The target was an anti-sigma factor antagonist, with this sequence: MHVAQHGQVCLITVRGEMDYDDAEAFQAAWDAADRAALPTTAVDLTQVTFGDSMLLGALLNARRRHEADGRDLILVGPLQPAVTRLLAVTGMHDYFTIADTGPAPIS

The starting antibody Fv, numbered sequentially along each chain, was: VH: QITLKESGPTLVKPTQTLTLTCTFSGFSLSTEPVFISWIRQPPGKALEWLASILGDVIELNNPSLKSRLTVTKDTSKNQVVLTMTNMDPVDTATYYCARNPGGFRLQFLVAVWGQGTLVTVSS VL: DIQMTQSPSSLSTSVGDRVTITCRASQGISNNLAWYQQKPGKAPKLLIYAASSLQSGVASRFSGSGSGTDFTFTISSLQPEDVATYFCQQHYRTPLTFGQGTKLEIK

Every structure and binding effect here was computed rather than measured, so take each as a presumably reasonable guess.

The first mutant combined heavy T31L, L54T and G103H, and it was predicted to bind far more weakly than the start, our initial incumbent. The original residues, one in each heavy CDR, had only grazed the target: T31 at Q8, L54 at T40 and I74, and G103 at D72. The mutant could not be placed reliably on the target, and those faint contacts did not explain why.

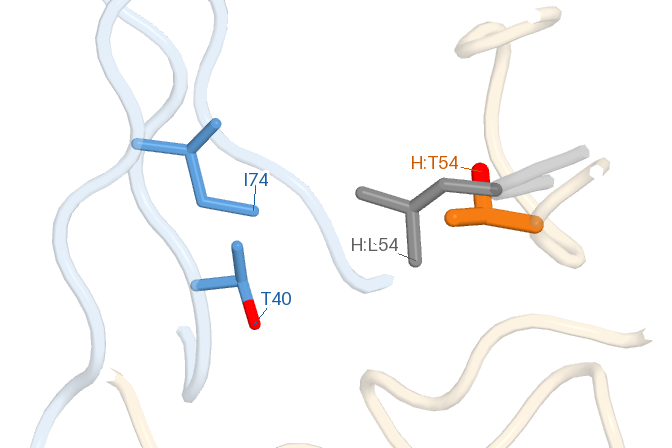
Heavy L54T is overlaid on the incumbent's pose near target T40 and I74, with the old side chain gray, the new one orange and target residues blue. The close-ups each come from a single predicted structure, whose polar contacts are dashed; some don't hold up in repeat predictions, and the text doesn't count them.

Heavy P33A, in CDR-H1, gave a predicted gain. The proline had rested against target Q8, P39 and T40, whereas alanine kept only Q8. So less contact went with a better result, perhaps because removing the ring relieved crowding or let the loop backbone relax. This mutant became the incumbent.

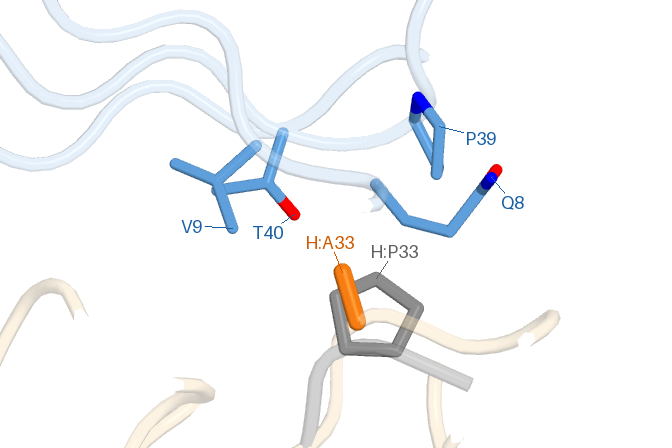
Heavy P33A is shown with target Q8, V9, P39 and T40.

Next came heavy L60S and F108L with light Y92Q, together predicted to boost binding. In CDR-H2, heavy S60 traded leucine's packing against target A99 and T101 for a hydrogen bond to the D100 backbone. In CDR-H3, heavy L108 kept target T97 but let go of I98 and A99.

In CDR-L3, light Y92 had hydrogen-bonded to target H93 and D94. Glutamine still lay against D94, but took over from light R93 in bonding to the backbone of target H93 and F96, and its own backbone paired with that of I98. Elsewhere, heavy F35 gained contact with target A99, heavy D56 with H6, and the heavy E59 backbone with T101. Smaller side chains may have let the antibody settle against the target's exposed backbone, though no single mutation could take the credit. All three were carried forward.

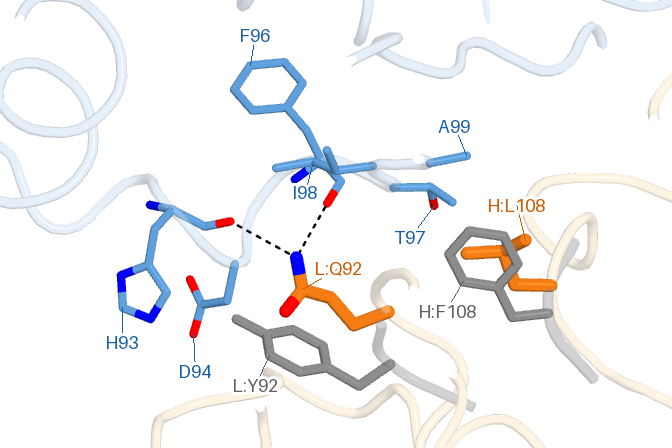
Light Y92Q and heavy F108L are shown with target H93, D94 and F96 through A99.

Heavy L108W produced a large predicted loss. Leucine had touched only target T97, and tryptophan reached A99 as well, while heavy Q107 gained a hydrogen bond to T97. But heavy F35 lost its packing against target A99, heavy D56 its packing against H6, and light S30 its backbone bond to D94. The big ring seemed to win its place at its neighbours' expense.

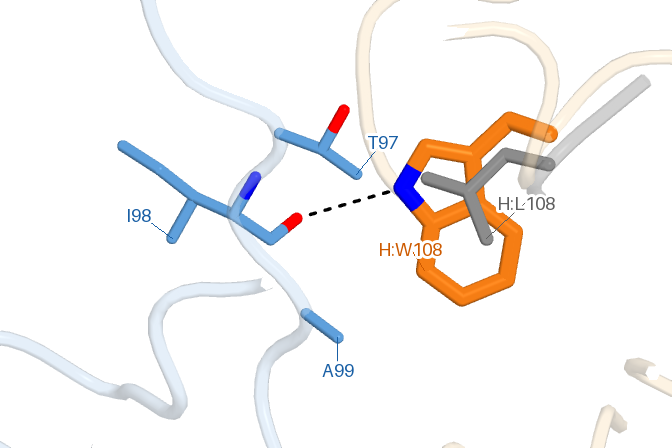
Heavy L108W is shown with target T97, I98 and A99.

With heavy F35L, D56E and V57E, predicted affinity was much lower, and no dependable binding mode emerged. In the incumbent, heavy F35 had covered target I74 and A99, heavy D56 had hydrogen-bonded to H6, and heavy V57 had leaned on H6 and V9. Shrinking the aromatic residue and bringing charge against a nonpolar strand surface were both plausible costs, but they could not be separated.

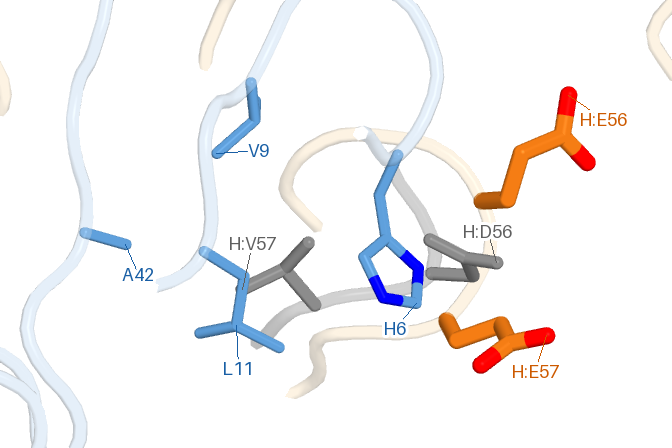
Heavy V57E and D56E are overlaid on the incumbent's pose near target H6, V9, L11 and A42.

Heavy L108Y made a far poorer predicted binder. Like tryptophan, tyrosine extended from target T97 to A99, and again heavy F35 lost A99. This time light Q92 and T94 also lost their backbone pairing with target I98. Taken together, the two aromatic mutants suggested that there was little spare room at heavy 108.

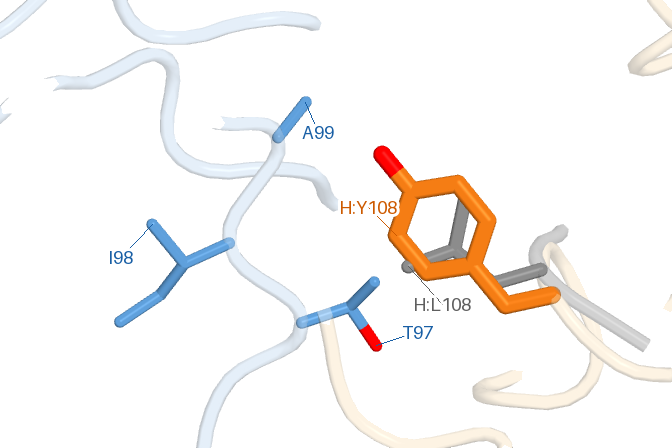
Heavy L108Y is shown beside target T97, I98 and A99.

The mutant carrying heavy A33P and R105E with light I29V was predicted to bind much more weakly, and its placement was uncertain. Heavy R105, in CDR-H3, had formed a salt bridge with target E67 and a backbone hydrogen bond to D72, despite lying near the positive R63. Glutamate would be expected to repel E67. However, the mutant also restored the less favored proline at heavy 33 and altered a light residue that brushed target D94, so charge reversal was only one suspect.

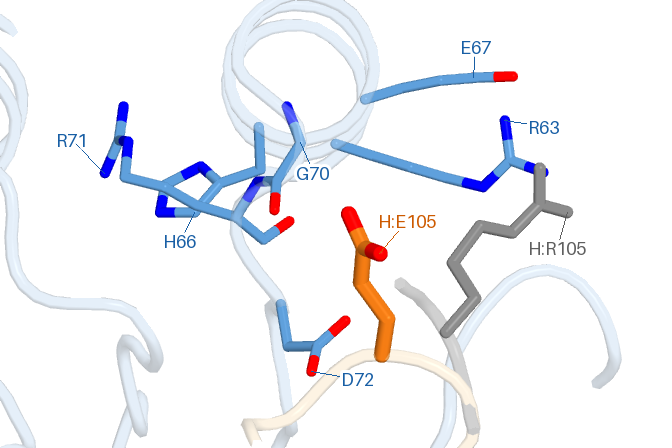
Heavy R105E is overlaid on the incumbent's pose near target R63, H66, E67 and D72.

Heavy D56T with light G28A and Q92H was predicted to diminish binding sharply. Light A28 kept the backbone bond to target H93, and light H92 reproduced glutamine's contacts with H93, D94, F96 and I98. The visible change was at heavy 56, where threonine lost aspartate's hydrogen bond to target H6 and scarcely reached it. That hinted at the value of the aspartate, without clearing the light-chain mutations.

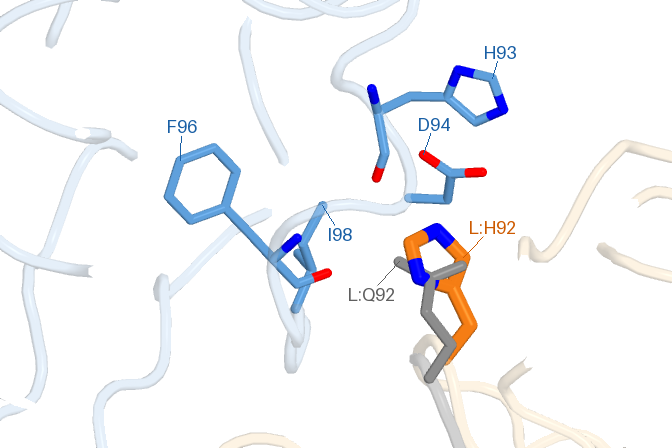
Light Q92H is shown with target H93, D94, F96 and I98.

Heavy A33N, L54K and Q107L together brought a large predicted loss. Heavy 33 moved from target Q8 to P39 and a hydrogen bond with T40, and heavy 54 left V9 for T40. Heavy 107 added target I74 and T97 to its contact with D72, and heavy V57 picked up L11. Against that, heavy F35 lost target A99, heavy I58 lost V76, and heavy D56 lost its bond to H6. The new contacts apparently could not repay the disruption of the old ones.

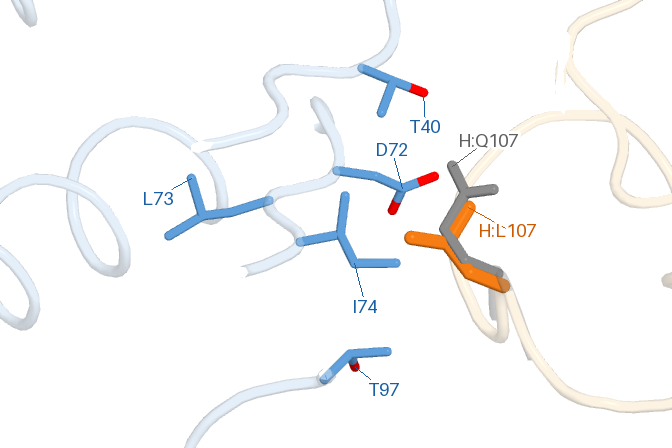
Heavy Q107L is shown with target T40, D72, L73, I74 and T97.

For heavy A33V and I58L with light S30R, predicted affinity was far lower. Heavy V33 added target V9 to Q8, but heavy 58 abandoned the hydrophobic patch of I74, V76 and A99 for T101. Light R30 touched target D94 and Y95, yet lost serine's backbone bond to D94 and put a positive charge near R63. Heavy F35, L54 and D56 also lost interactions with target A99, V9 and H6, respectively. Either altered branching or charge repulsion could have unsettled the fit.

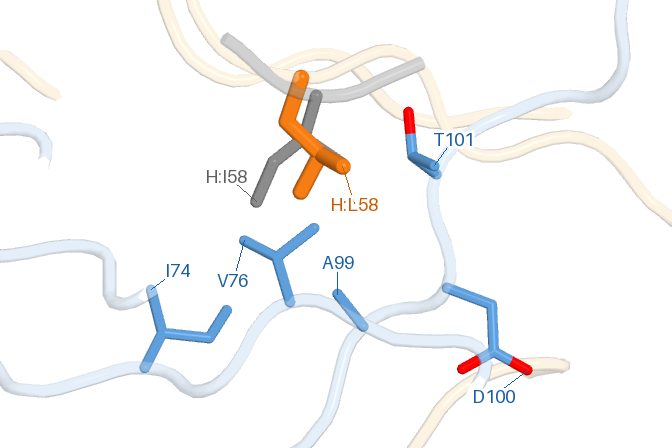
Heavy I58L is shown with target I74, V76, A99, D100 and T101.

Heavy R105F, on its own, was predicted to bind far more weakly, with no trustworthy arrangement of the complex. Phenylalanine removed any repulsion from target R63, but could not replace the salt bridge to E67. In line with the earlier glutamate mutant, this suggested that arginine's positive charge and hydrogen-bond donors were worth an awkward neighbour.

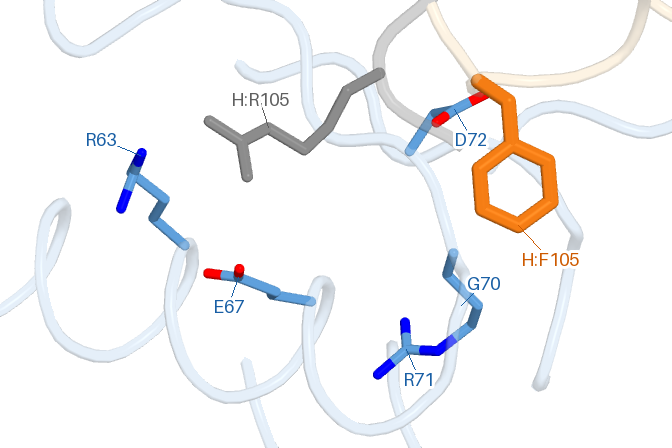
Heavy R105F is overlaid on the incumbent's pose near target R63, E67, G70, R71 and D72.

Heavy Q107P was a poorer predicted binder. Proline kept glutamine's contact with target D72 and added I74 and T97, while heavy R105 no longer sat close to R63. Those changes looked helpful, so the contacts did not explain the result. Proline may have constrained CDR-H3, or the site may have needed glutamine's polar amide.

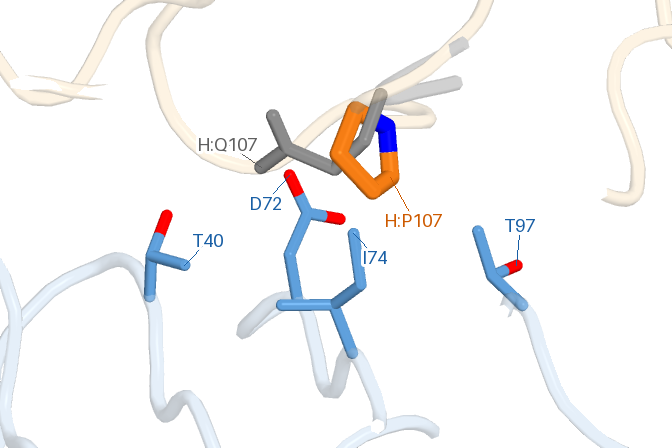
Heavy Q107P is shown with target T40, D72, I74 and T97.

Light T94L, in CDR-L3, was predicted to diminish binding. Leucine preserved the backbone pairing with target I98 and the contact with A99, but it had no hydroxyl to make threonine's hydrogen bond to the D100 backbone. Heavy F35 also lost target A99, so both the missing bond and the added bulk may have mattered.

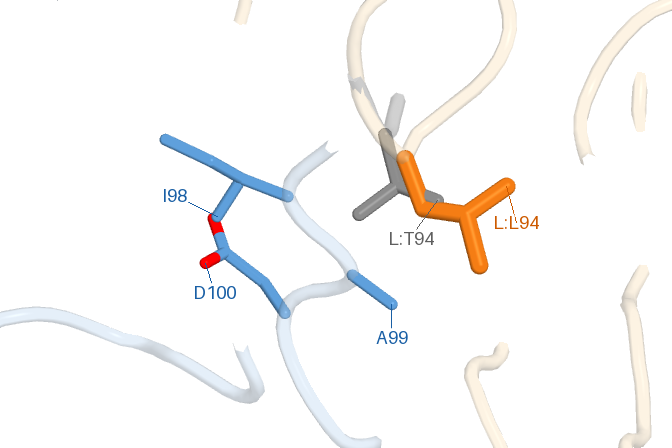
Light T94L is shown with target I98, A99 and D100.

Heavy T31Q and E32Y with light T94I led to a large predicted loss. Both heavy positions only skimmed target Q8, before and after. Light I94, like leucine, kept target I98 and A99 but lost the bond to D100. Heavy R105 gained a bond to the target Y95 backbone, while heavy F35 lost A99 and heavy E59 lost T101. The pattern echoed light T94L, although the larger penalty could not be assigned to isoleucine alone.

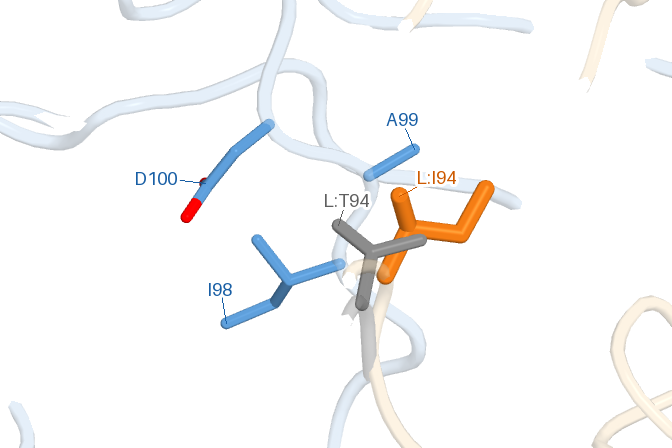
Light T94I is shown beside target I98, A99 and D100.

Heavy F104V left predicted binding essentially unchanged. Phenylalanine had lain against target E67 and G70, and valine retained just G70. The ring's contact with the helix therefore seemed dispensable, in contrast to the arginine next door in CDR-H3. The incumbent stayed, with its phenylalanine.

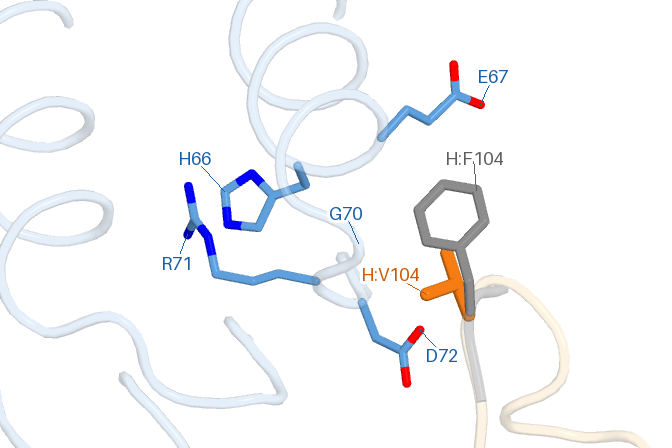
Heavy F104V is shown with target H66, E67, G70, R71 and D72.

Light T94N was predicted to bind much more weakly. Yet asparagine kept threonine's interactions with target I98, A99 and the D100 backbone, and even added packing against D100. A hydrogen bond alone was evidently not enough. What every replacement at light 94 shared was the loss of heavy F35 from target A99, suggesting that threonine's compact shape mattered, although the contacts did not account for the size of this drop.

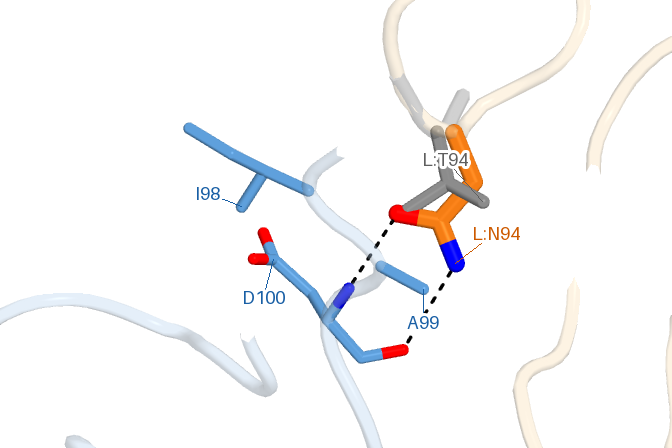
Light T94N is shown next to target I98, A99 and D100.

Heavy P101G, in CDR-H3, was predicted to bind more tightly. Neither residue made lasting contact with the target, so the effect appeared to be indirect. The heavy A33 backbone gained a hydrogen bond to target T40, heavy V57 reached L11, and heavy R105 bonded to the Y95 backbone. Exchanging a rigid proline for a flexible glycine may have let this loop and its neighbours seat themselves better. This mutant became the incumbent.

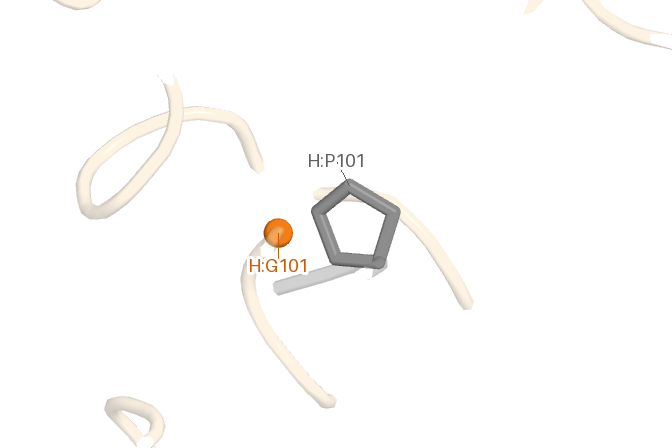
Heavy P101G is shown with no target residue close enough to be drawn.

Heavy Q107Y was a far poorer predicted binder than that new incumbent. There, glutamine hydrogen-bonded to target T40 and D72 and lay against D72 and I74. Tyrosine kept the hydrogen bonds but shifted its packing from I74 to T40. Meanwhile heavy A33 lost its bond to target T40, heavy V57 lost L11, and heavy R105 lost its bond to the F96 backbone. The ring probably supplied suitable polarity in too large a shape.

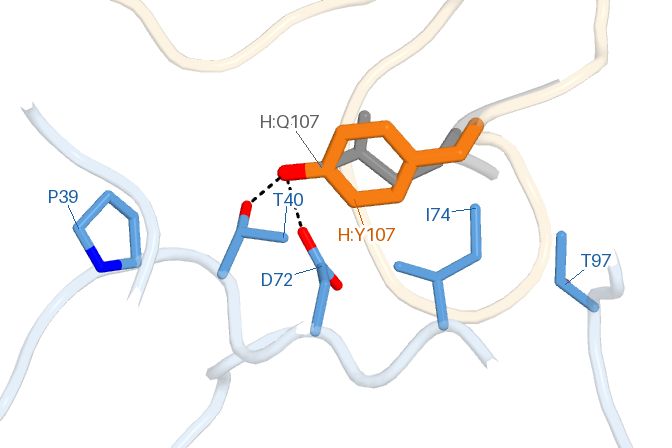
Heavy Q107Y is shown with target P39, T40, D72, I74 and T97.

The best design overall thus carried heavy P33A, L60S, P101G and F108L with light Y92Q. It was predicted to bind far more tightly than the start, through a confidently modelled interface, and its sequence was: VH: QITLKESGPTLVKPTQTLTLTCTFSGFSLSTEAVFISWIRQPPGKALEWLASILGDVIESNNPSLKSRLTVTKDTSKNQVVLTMTNMDPVDTATYYCARNGGGFRLQLLVAVWGQGTLVTVSS VL: DIQMTQSPSSLSTSVGDRVTITCRASQGISNNLAWYQQKPGKAPKLLIYAASSLQSGVASRFSGSGSGTDFTFTISSLQPEDVATYFCQQHQRTPLTFGQGTKLEIK

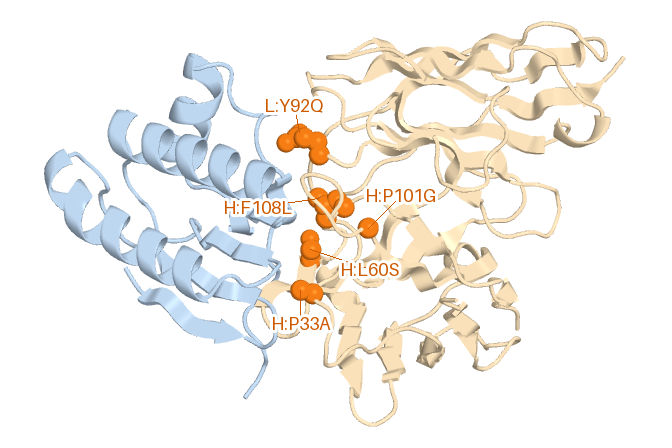
The whole final complex is shown with the target pale blue, the binder pale orange and side chains that differ from the start as orange spheres.

So what did this target want from a binder? The predictions favored polar partners for its backbone from H93 to D100, supplied by light Q92 and T94 and heavy S60 and R105. Single mutations supported the compact threonine at light 94 and the arginine at heavy 105, while the glutamine and serine were favored only as part of a group. Alongside these, hydrophobic heavy F35, V57 and I58 covered target V9, L11, I74, V76 and A99, and heavy D56 bonded to H6, though these too were tested only in combinations. At heavy 107, the predictions favored a slender, polar glutamine between target T40 and D72.

They also favored room to settle, with alanine at heavy 33, glycine at heavy 101 and leucine at heavy 108, while heavy 104 tolerated valine. The things to avoid were proline at heavy 33, 101 or 107, large rings at heavy 107 or 108, bigger residues at light 94, and giving up the arginine at heavy 105. Above all, an added contact was no promise of tighter predicted binding when neighbouring contacts, especially that of heavy F35 with target A99, were lost along the way.